# Fitting a nanobody to an acyl carrier protein

The surface this nanobody covers, on an acyl carrier protein from Nocardiopsis, is mostly helical. It takes in one face of the N-terminal helix, the end of a central helix with the loop that follows, and the C-terminus, mixing charged side chains with small hydrophobic patches.

Target sequence: MSATQDLFFDIFSTVAGVPLEELATDATLDSLDVDSLLLIELTVAVQKRTGVVIEETDMVPEATLGEIVALLDKQLQEA

Starting nanobody: QVQLVESGGGLVQAGGSLRLSCAASGFTISNLAAHWYRQAPGKEREWVAAISGDDDSTHYADSVKGRFTISRDNAKNTVYLQMNSLKPEDTAVYYCNVREVLGLGTVEKYWGQGTQVTVSS

Here is the predicted structure of the unmutated complex.
């Protein structure tokens, strides 16, 4: 489990109230019942805690947590 | 006006320790996301550690977990990287990066000039 995955799963767990052990990289946002309000809260938390801006176009219902982790990892590598 | 200055790098034998400092001036680092990166010769820059904005939770690359500790001292406006059990593969220029949220979708990124860490076998 990558350090970027640890970071994002911790944020996701805190924001969404989903226990860490229930999160998997192949889970989709839709499968975790992420609605538009939760998506905004997640985006804000990621920005505040990491300084990474995630675009709404990357946060579609079919996106997996693993895909979002990869995006975060790429953004952390370069601004 | 705004500046991050890394210090504390040097030459150390494998198994040794160093403490890097990243002192900020011209802005306040409390509650801001801060990161350490490193770049070895001929390699891409690698993310090493983060201290989260707001709650100061810490996160580490797998290659340094258990050996490195990031921390912040708000009174000194400084971020630290304690590096223990150093290995030759830790040899790199280490960079401090601090990110200031100016609004939703807008983040300012500050970089230091880097400090060289060399670990001899």
């Amino acid at each position: 489990m990558s350090a970027t995955q640890d970071l994002f799963f911790d944020i996701f767990s805190t924001v969404a109230g989903v226990p860490l052990e229930e999160l998997a990289t192949d889970a989709t946002l839709d499968s975790l019942d992420v609605d538009s309000l939760l998506l905004i809260e997640l985006t804000v938390a990621v920005q505040k805690r990491t300084g990474v801006v995630i675009e709404e176009t990357d946060m579609v219902p079919e996106a997996t947590l693993g895909e979002i982790v990869a995006l975060l990892d790429k953004q952390l590598q370069e601004a | 006006q705004v500046q991050l200055v890394e210090s504390g790098g040097g030459l150390v034998q494998a198994g040794g320790s160093l403490r890097l400092s990243c002192a900020a001036s011209g802005f306040t680092i409390s509650n801001l996301a801060a990161h350490w990166y490193r770049q070895a010769p001929g390699k891409e820059r690698e993310w090493v550690a983060a201290i989260s904005g707001d709650d100061d939770s810490t996160h580490y690359a797998d290659s340094v977990k258990g050996r490195f500790t990031i921390s912040r001292d708000n009174a000194k406006n400084t971020v630290y990287l304690q590096m223990n059990s150093l290995k030759p593969e830790d040899t790199a220029v280490y960079y401090c990066n601090v990110r200031e949220v100016l609004g939703l979708g807008t983040v300012e990124k500050y970089w230091g000039q880097g400090t060289q860490v060399t670990v001899s076998s």

All structures and outcomes here are computed, so a model's assessment of the interface, not an assay, decides each result. Residues are numbered sequentially along each chain, not by an antibody scheme. Each design is made from, and compared with, the best so far, called the current lead. That role begins with the starting nanobody, which the model cannot place reliably on the target.

## 1. R99→G, L104→W and G105→L

Following R99→G, L104→W and G105→L in the binder's CDR3, the target is predicted to be bound worse than by the current lead. The mutations remove a charge, add hydrophobic bulk and move a flexible glycine. Neither version docks convincingly, so no contacts explain the loss, and the lead stays.

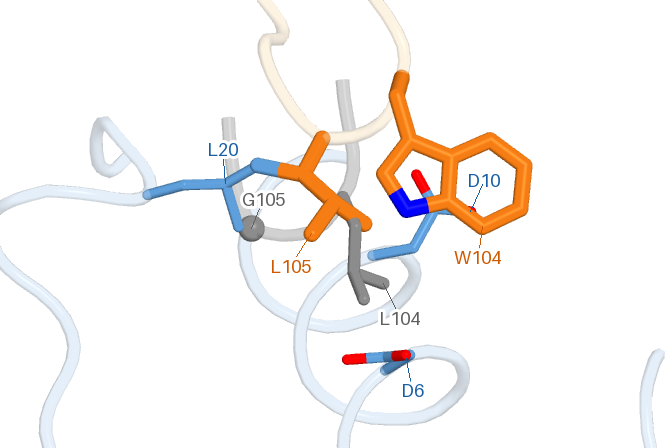
G105→L and L104→W near target D6, D10 and L20, with the old binder laid onto the new pose; in all close-ups old side chains are gray, new ones orange and target residues blue. Only one of the repeated predictions is pictured each time, with dashes for its possible hydrogen bonds; the text follows the consensus of the predictions, so the two can differ.

## 2. D54→E, D55→G and V107→P

The predicted result of D54→E and D55→G in CDR2, with V107→P in CDR3, is a setback. One acid is lengthened, another is removed, and proline constrains the CDR3 backbone. The placement remains uncertain, and the three effects cannot be separated.

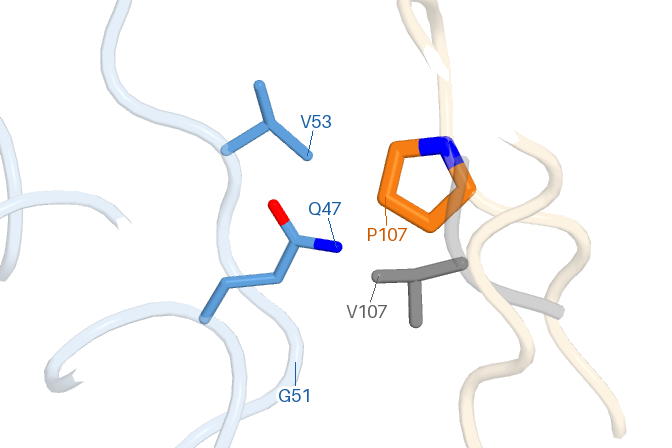
V107→P with target Q47, G51 and V53.

## 3. R99→V

If the binder is given R99→V alone, it will likely bind the target worse. A long, positive CDR3 side chain becomes short and hydrophobic, but there is still no dependable interface to interpret. The mutation is dropped.

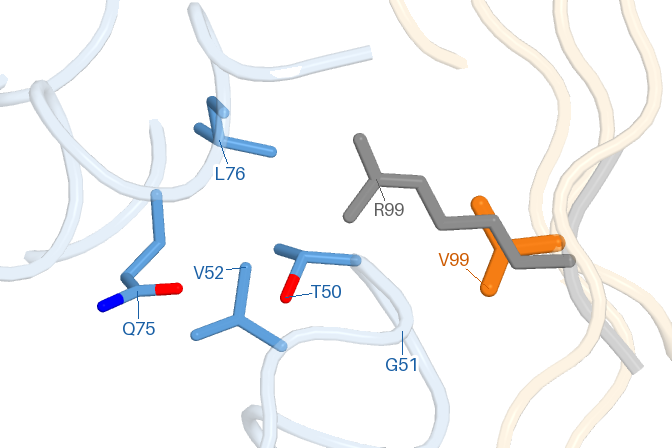
R99→V with target T50, G51, V52 and L76.

## 4. H59→S

This design carries H59→S in CDR2. Predicted verdict: neutral. Exchanging the imidazole ring for a small hydroxyl leaves the pose unresolved, and the starting nanobody remains the current lead.

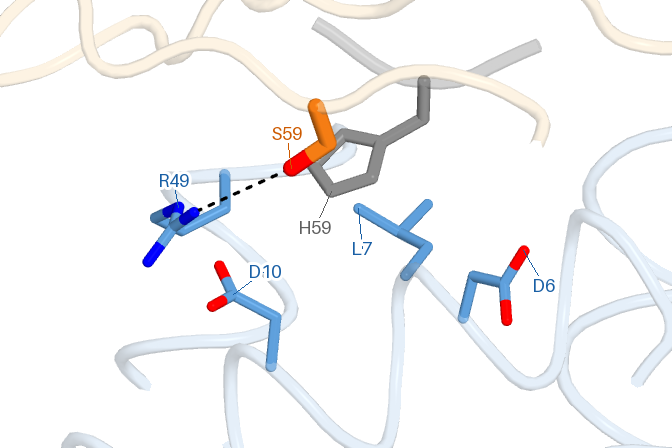
H59→S with target D6, L7, D10 and R49.

## 5. K109→Y

Following K109→Y in CDR3, binding is expected to be weaker than with the current lead. Tyrosine offers a broad ring in place of a flexible positive chain, but the model settles on a position for neither binder, so the cause is unclear.

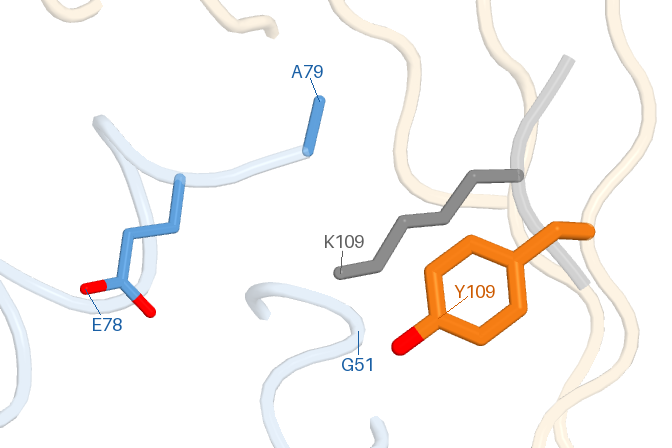
K109→Y with target G51, E78 and A79.

## 6. A33→T

For A33→T in CDR1, the prediction is a setback. Threonine adds a hydroxyl and a methyl group, yet no trustworthy contacts emerge. The lead is unchanged.

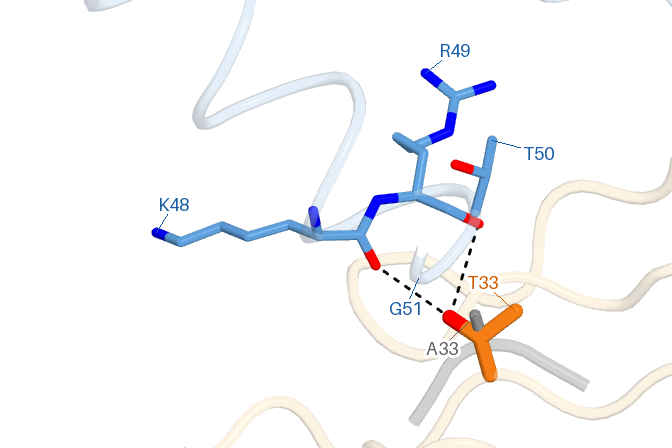
A33→T with target K48, R49, T50 and G51.

## 7. A33→T, S52→F and R99→V

Given A33→T, S52→F and R99→V together, one in each CDR, the binder will likely bind far better. A well-defined complex appears. Binder T33 rests against target R49, F52 lies against target L7, I11 and R49, and V99 meets target T50 and G51.

The chemistry is plausible: an aromatic ring can cover both aliphatic side chains and the long stem of an arginine, while valine suits a close approach to small residues. A33→T and R99→V each lost ground alone, so either F52 drives the gain or the mutations cooperate. Without S52→F tested alone, we cannot tell which. All three pass into the new current lead.

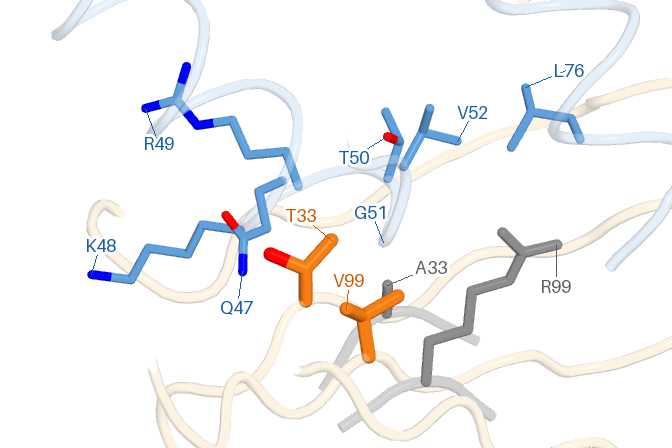
R99→V and A33→T with target K48, R49, T50 and G51.

## 8. K109→Y

K109→Y is now applied to the triple mutant. Predicted verdict: a large loss. Binder K109 lay against target G51, and with tyrosine there the model loses its grip on the whole pose. The ring may be hard to accommodate in this arrangement, though the contacts do not show why. The lead keeps its lysine.

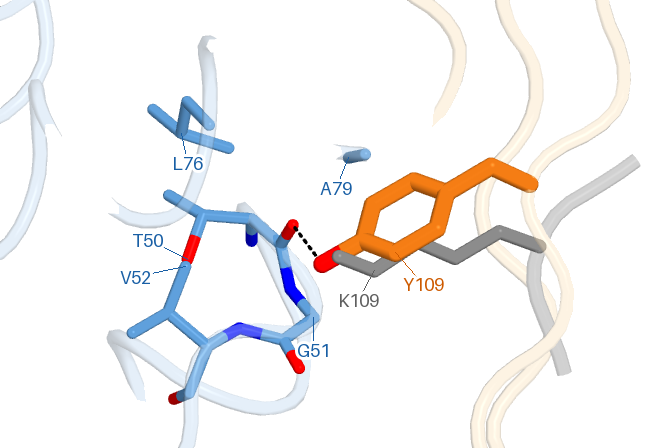
K109→Y with target T50, G51, V52 and A79.

## 9. D54→N

Following D54→N in CDR2, the target is predicted to be bound far worse. Binder D54 formed a salt bridge with target R49, and the mutant has no reliable placement. Asparagine is nearly the same shape as aspartate but neutral, which suggests that the negative charge is what matters. D54 stays.

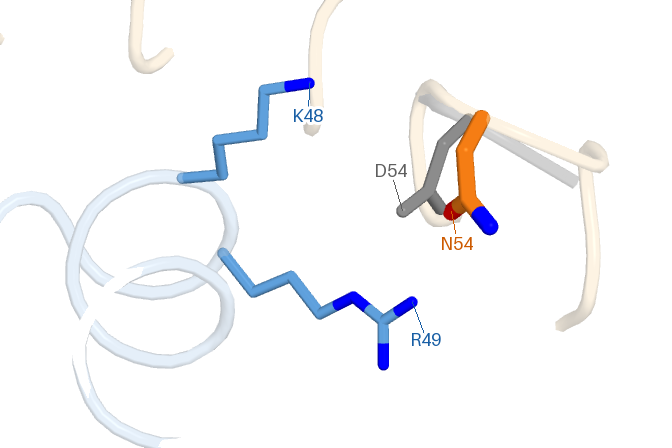
D54→N with target K48 and R49.

## 10. D55→G

The computed outcome for D55→G, next door in CDR2, is a setback. Binder D55 only grazed target R49, and glycine makes no lasting contact. The interface also shifts: binder H59, V107 and W111 pick up target L7, V53 and A79, respectively, while H35 leaves target L7 and E44 leaves target Q77 and the like-charged D73.

The aspartate may help through longer-range attraction to the arginine, or glycine may loosen the loop. D55 is retained.

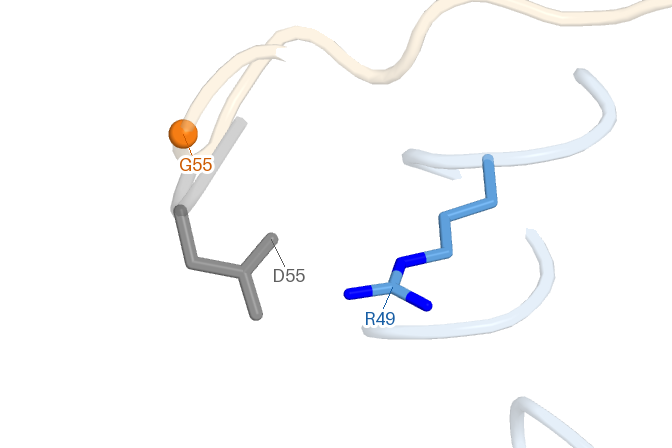
D55→G with target R49.

## 11. H59→S

If the current lead is given H59→S, it will likely bind far better. Binder H59 both hydrogen-bonded to target D10 and pressed against it. Serine keeps the hydrogen bond without the bulk. Elsewhere, binder F52 gives up target I11 and V99 gives up target T50.

A short donor perhaps lets the binder settle more comfortably against the N-terminal helix, so that fit improves even as some contacts go. The same mutation was neutral in design 4, when there was no defined interface to refine. This design becomes the current lead.

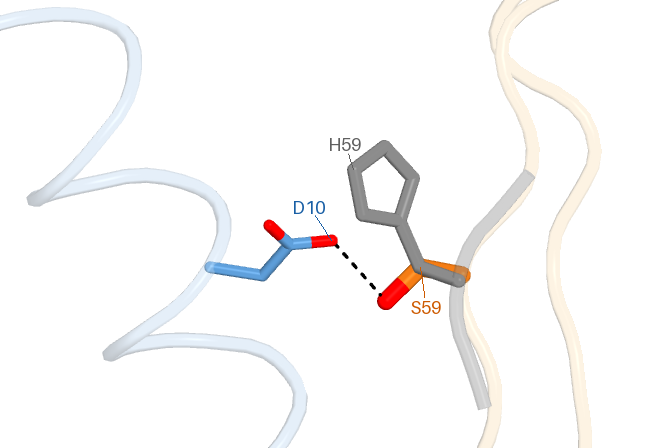
H59→S with target D10.

## 12. F52→Q, S57→Y and T106→Q

This design combines F52→Q and S57→Y in CDR2 with T106→Q in CDR3. Predicted verdict: a large loss. Binder Q52 still touches target R49 but no longer L7. Y57, replacing a serine that merely brushed R49, lies against target R49 and D10 and hydrogen-bonds to D10. Position 106 only skims target Q47 either way.

The wider damage is telling. In the current lead, binder D54 and D55 both form salt bridges with target R49, and T33 hydrogen-bonds to the backbone of target K48. All of these vanish, and D54 pairs with K48 instead. The new contacts apparently cannot repay that disruption, although no single mutation can be blamed. None is kept.

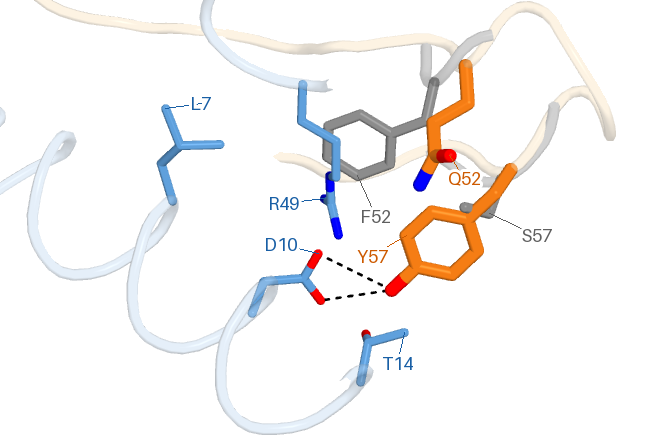
F52→Q and S57→Y with target L7, D10, T14 and R49.

## 13. K109→Y

Following K109→Y, this time alongside S59, the target is predicted to be bound better than by the current lead. Lysine touched only target G51. Tyrosine lies across target T50, G51 and A79 and hydrogen-bonds to the backbone of T50 and G51. Binder V99 shifts from target G51 to T50, while V101 releases target K48 and V107 releases target Q47.

A ring with a polar tip seems well suited to this exposed backbone, but only in the right context. The mutation lost in designs 5 and 8, and design 8 differs from this one solely at position 59. Serine there may allow a seating that accommodates the ring. Y109 joins the current lead.

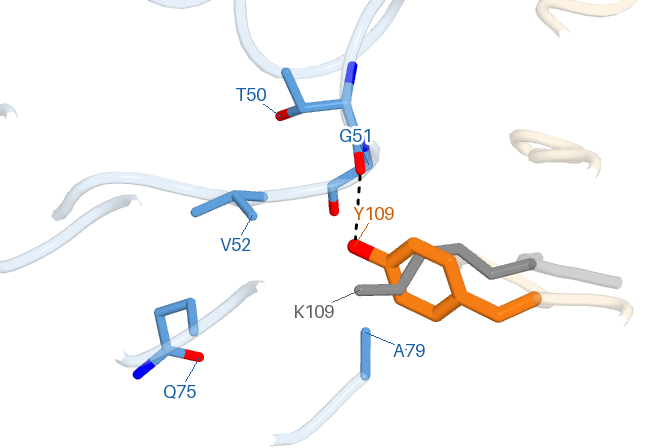
K109→Y with target T50, G51, V52 and A79.

## 14. T33→D

For T33→D in CDR1, the prediction is a major setback. Binder T33 hydrogen-bonded to the backbone of target K48 and leaned on R49; with aspartate, the docking becomes unreliable. An acid looks attractive beside two basic residues, but aspartate lacks threonine's hydroxyl donor and methyl group, and may put its charge near backbone carbonyls. T33 stays.

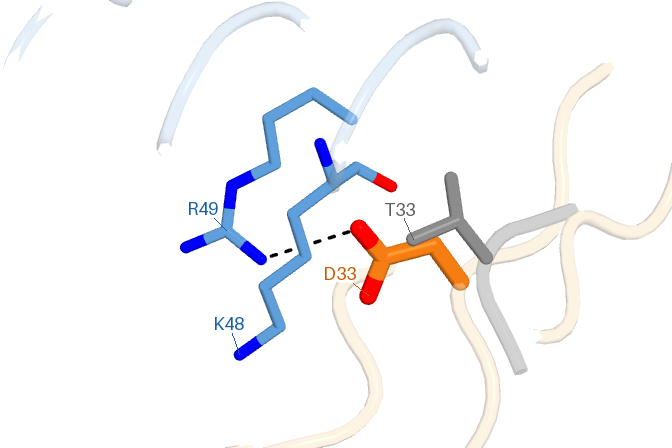
T33→D with target K48 and R49.

## 15. H35→D

With H35→D in CDR1, the binder will likely bind far worse. Binder H35 made a hydrogen bond to the backbone of target R49, and the mutant has no settled pose. Aspartate is shorter and normally cannot donate a hydrogen bond, so it is probably a poor partner for a backbone carbonyl. The histidine is kept.

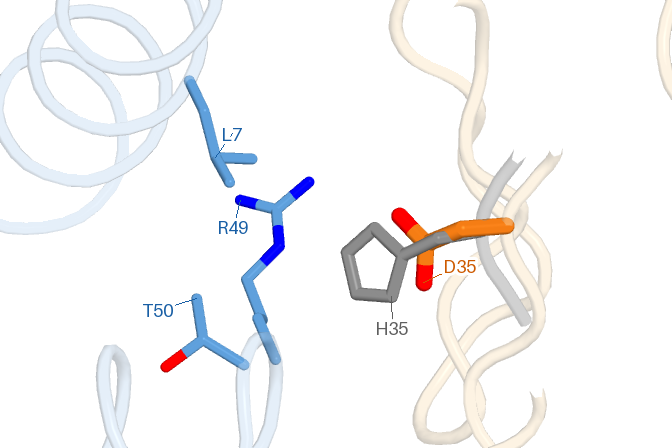
H35→D with target L7, R49 and T50.

## 16. T33→Y, S57→R and Y109→E

Here T33→Y, S57→R and Y109→E alter all three CDRs. Predicted verdict: a large loss. The model can no longer place the binder with assurance. Tyrosine may be too large for the spot T33 occupied by target K48 and R49, arginine at 57 brings positive charge near target R49, and glutamate cannot reproduce Y109's ring and hydroxyl at target T50 and G51. Any of these could be responsible, and the lead stands.

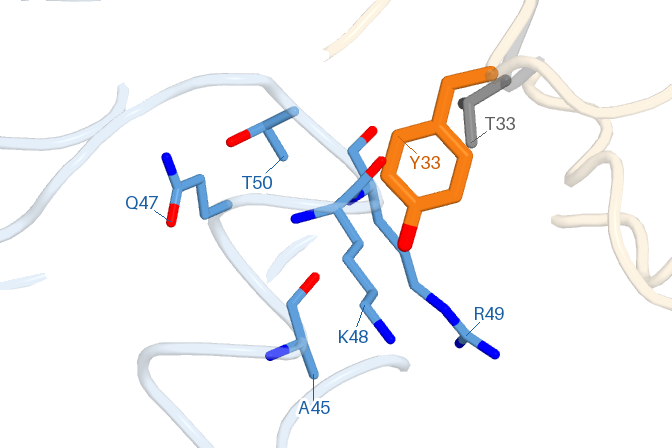
T33→Y with target Q47, K48, R49 and T50, the variant laid onto the earlier design's pose.

## 17. H35→Y, G105→L and Y109→F

Following H35→Y in CDR1, with G105→L and Y109→F in CDR3, binding is expected to be far weaker. Again no credible complex forms. Tyrosine enlarges the residue that bonded to target R49's backbone, leucine adds bulk where glycine passed lightly by target Q47 and V53, and phenylalanine removes Y109's hydroxyl. Lost backbone hydrogen bonds are a reasonable suspect, but this design does not isolate them. All three are discarded.

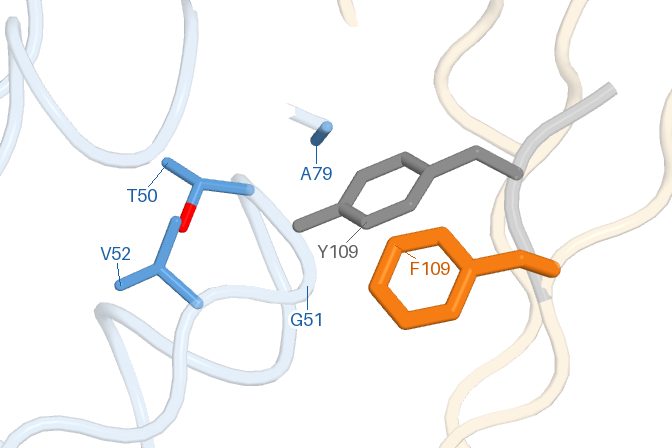
Y109→F with target T50, G51, V52 and A79.

## 18. F52→L

The computed outcome for F52→L in CDR2 is a major setback. Binder F52 spanned target L7 and R49, and with leucine the pose becomes uncertain. Hydrophobicity alone seems insufficient: the flat, longer-reaching ring probably bridges the two helices in a way leucine cannot. That also fits glutamine's loss of L7 in design 12.

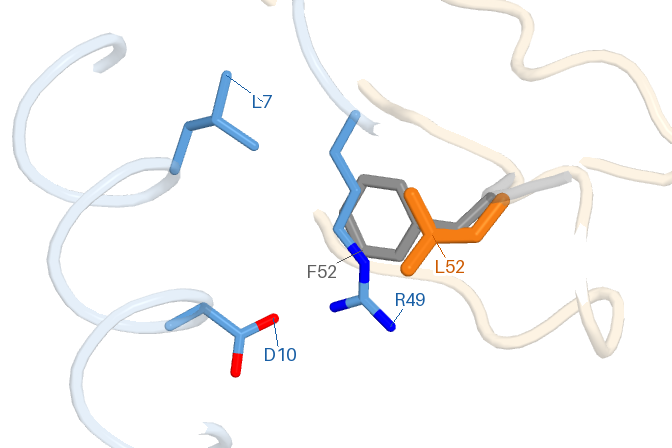
F52→L with target L7, D10 and R49, the variant laid onto the earlier design's pose.

## The best design

Design 13 is the best overall, carrying A33→T, S52→F, H59→S, R99→V and K109→Y. It is predicted to bind far better than the starting nanobody, and the model is confident of its interface.

Final nanobody: QVQLVESGGGLVQAGGSLRLSCAASGFTISNLTAHWYRQAPGKEREWVAAIFGDDDSTSYADSVKGRFTISRDNAKNTVYLQMNSLKPEDTAVYYCNVVEVLGLGTVEYYWGQGTQVTVSS

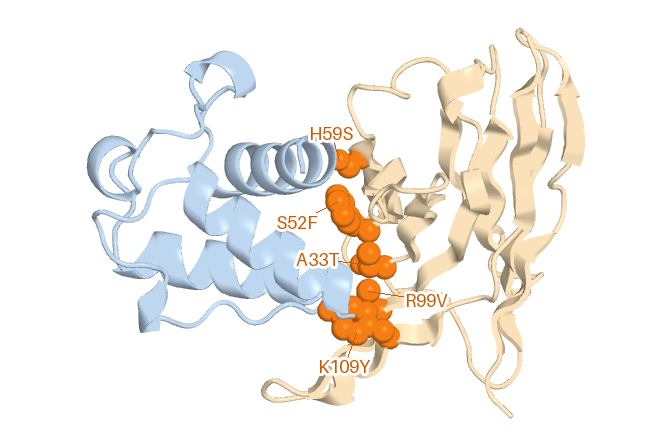
The whole final complex, with the target pale blue, the binder pale orange and side chains that differ from the start as orange spheres.

## What this target wants from a binder

The predictions favor a binder built around target R49. They call for an aromatic ring at binder position 52, spanning R49 and L7, and acids at 54 and 55 to pair with the arginine. Binder T33 and H35 supply modestly sized hydrogen-bonding groups for the backbone of target K48 and R49.

On one flank, a small hydroxyl at binder position 59 suits target D10. On the other, valine at 99 meets target T50, and tyrosine at 109 covers target T50, G51 and A79, though it is favored only once S59 is present.

The binder's framework contributes too: W47 sits against target A3, D6 and L7, R45 hydrogen-bonds to the backbone of target L76 and Q77, and W111 touches target A79. Binder E44 and D62 lie near like charges, target D73 and D6, but changes there are untested.

The predictions argue against removing the charge at 54 or 55, replacing the ring at 52, or putting acids at 33 or 35 simply because basic residues are nearby. Extra bulk at 33 or 35 is also suspect, though tried only in combinations. Finally, they favor judging each mutation in context, since one that loses in one background can gain in another.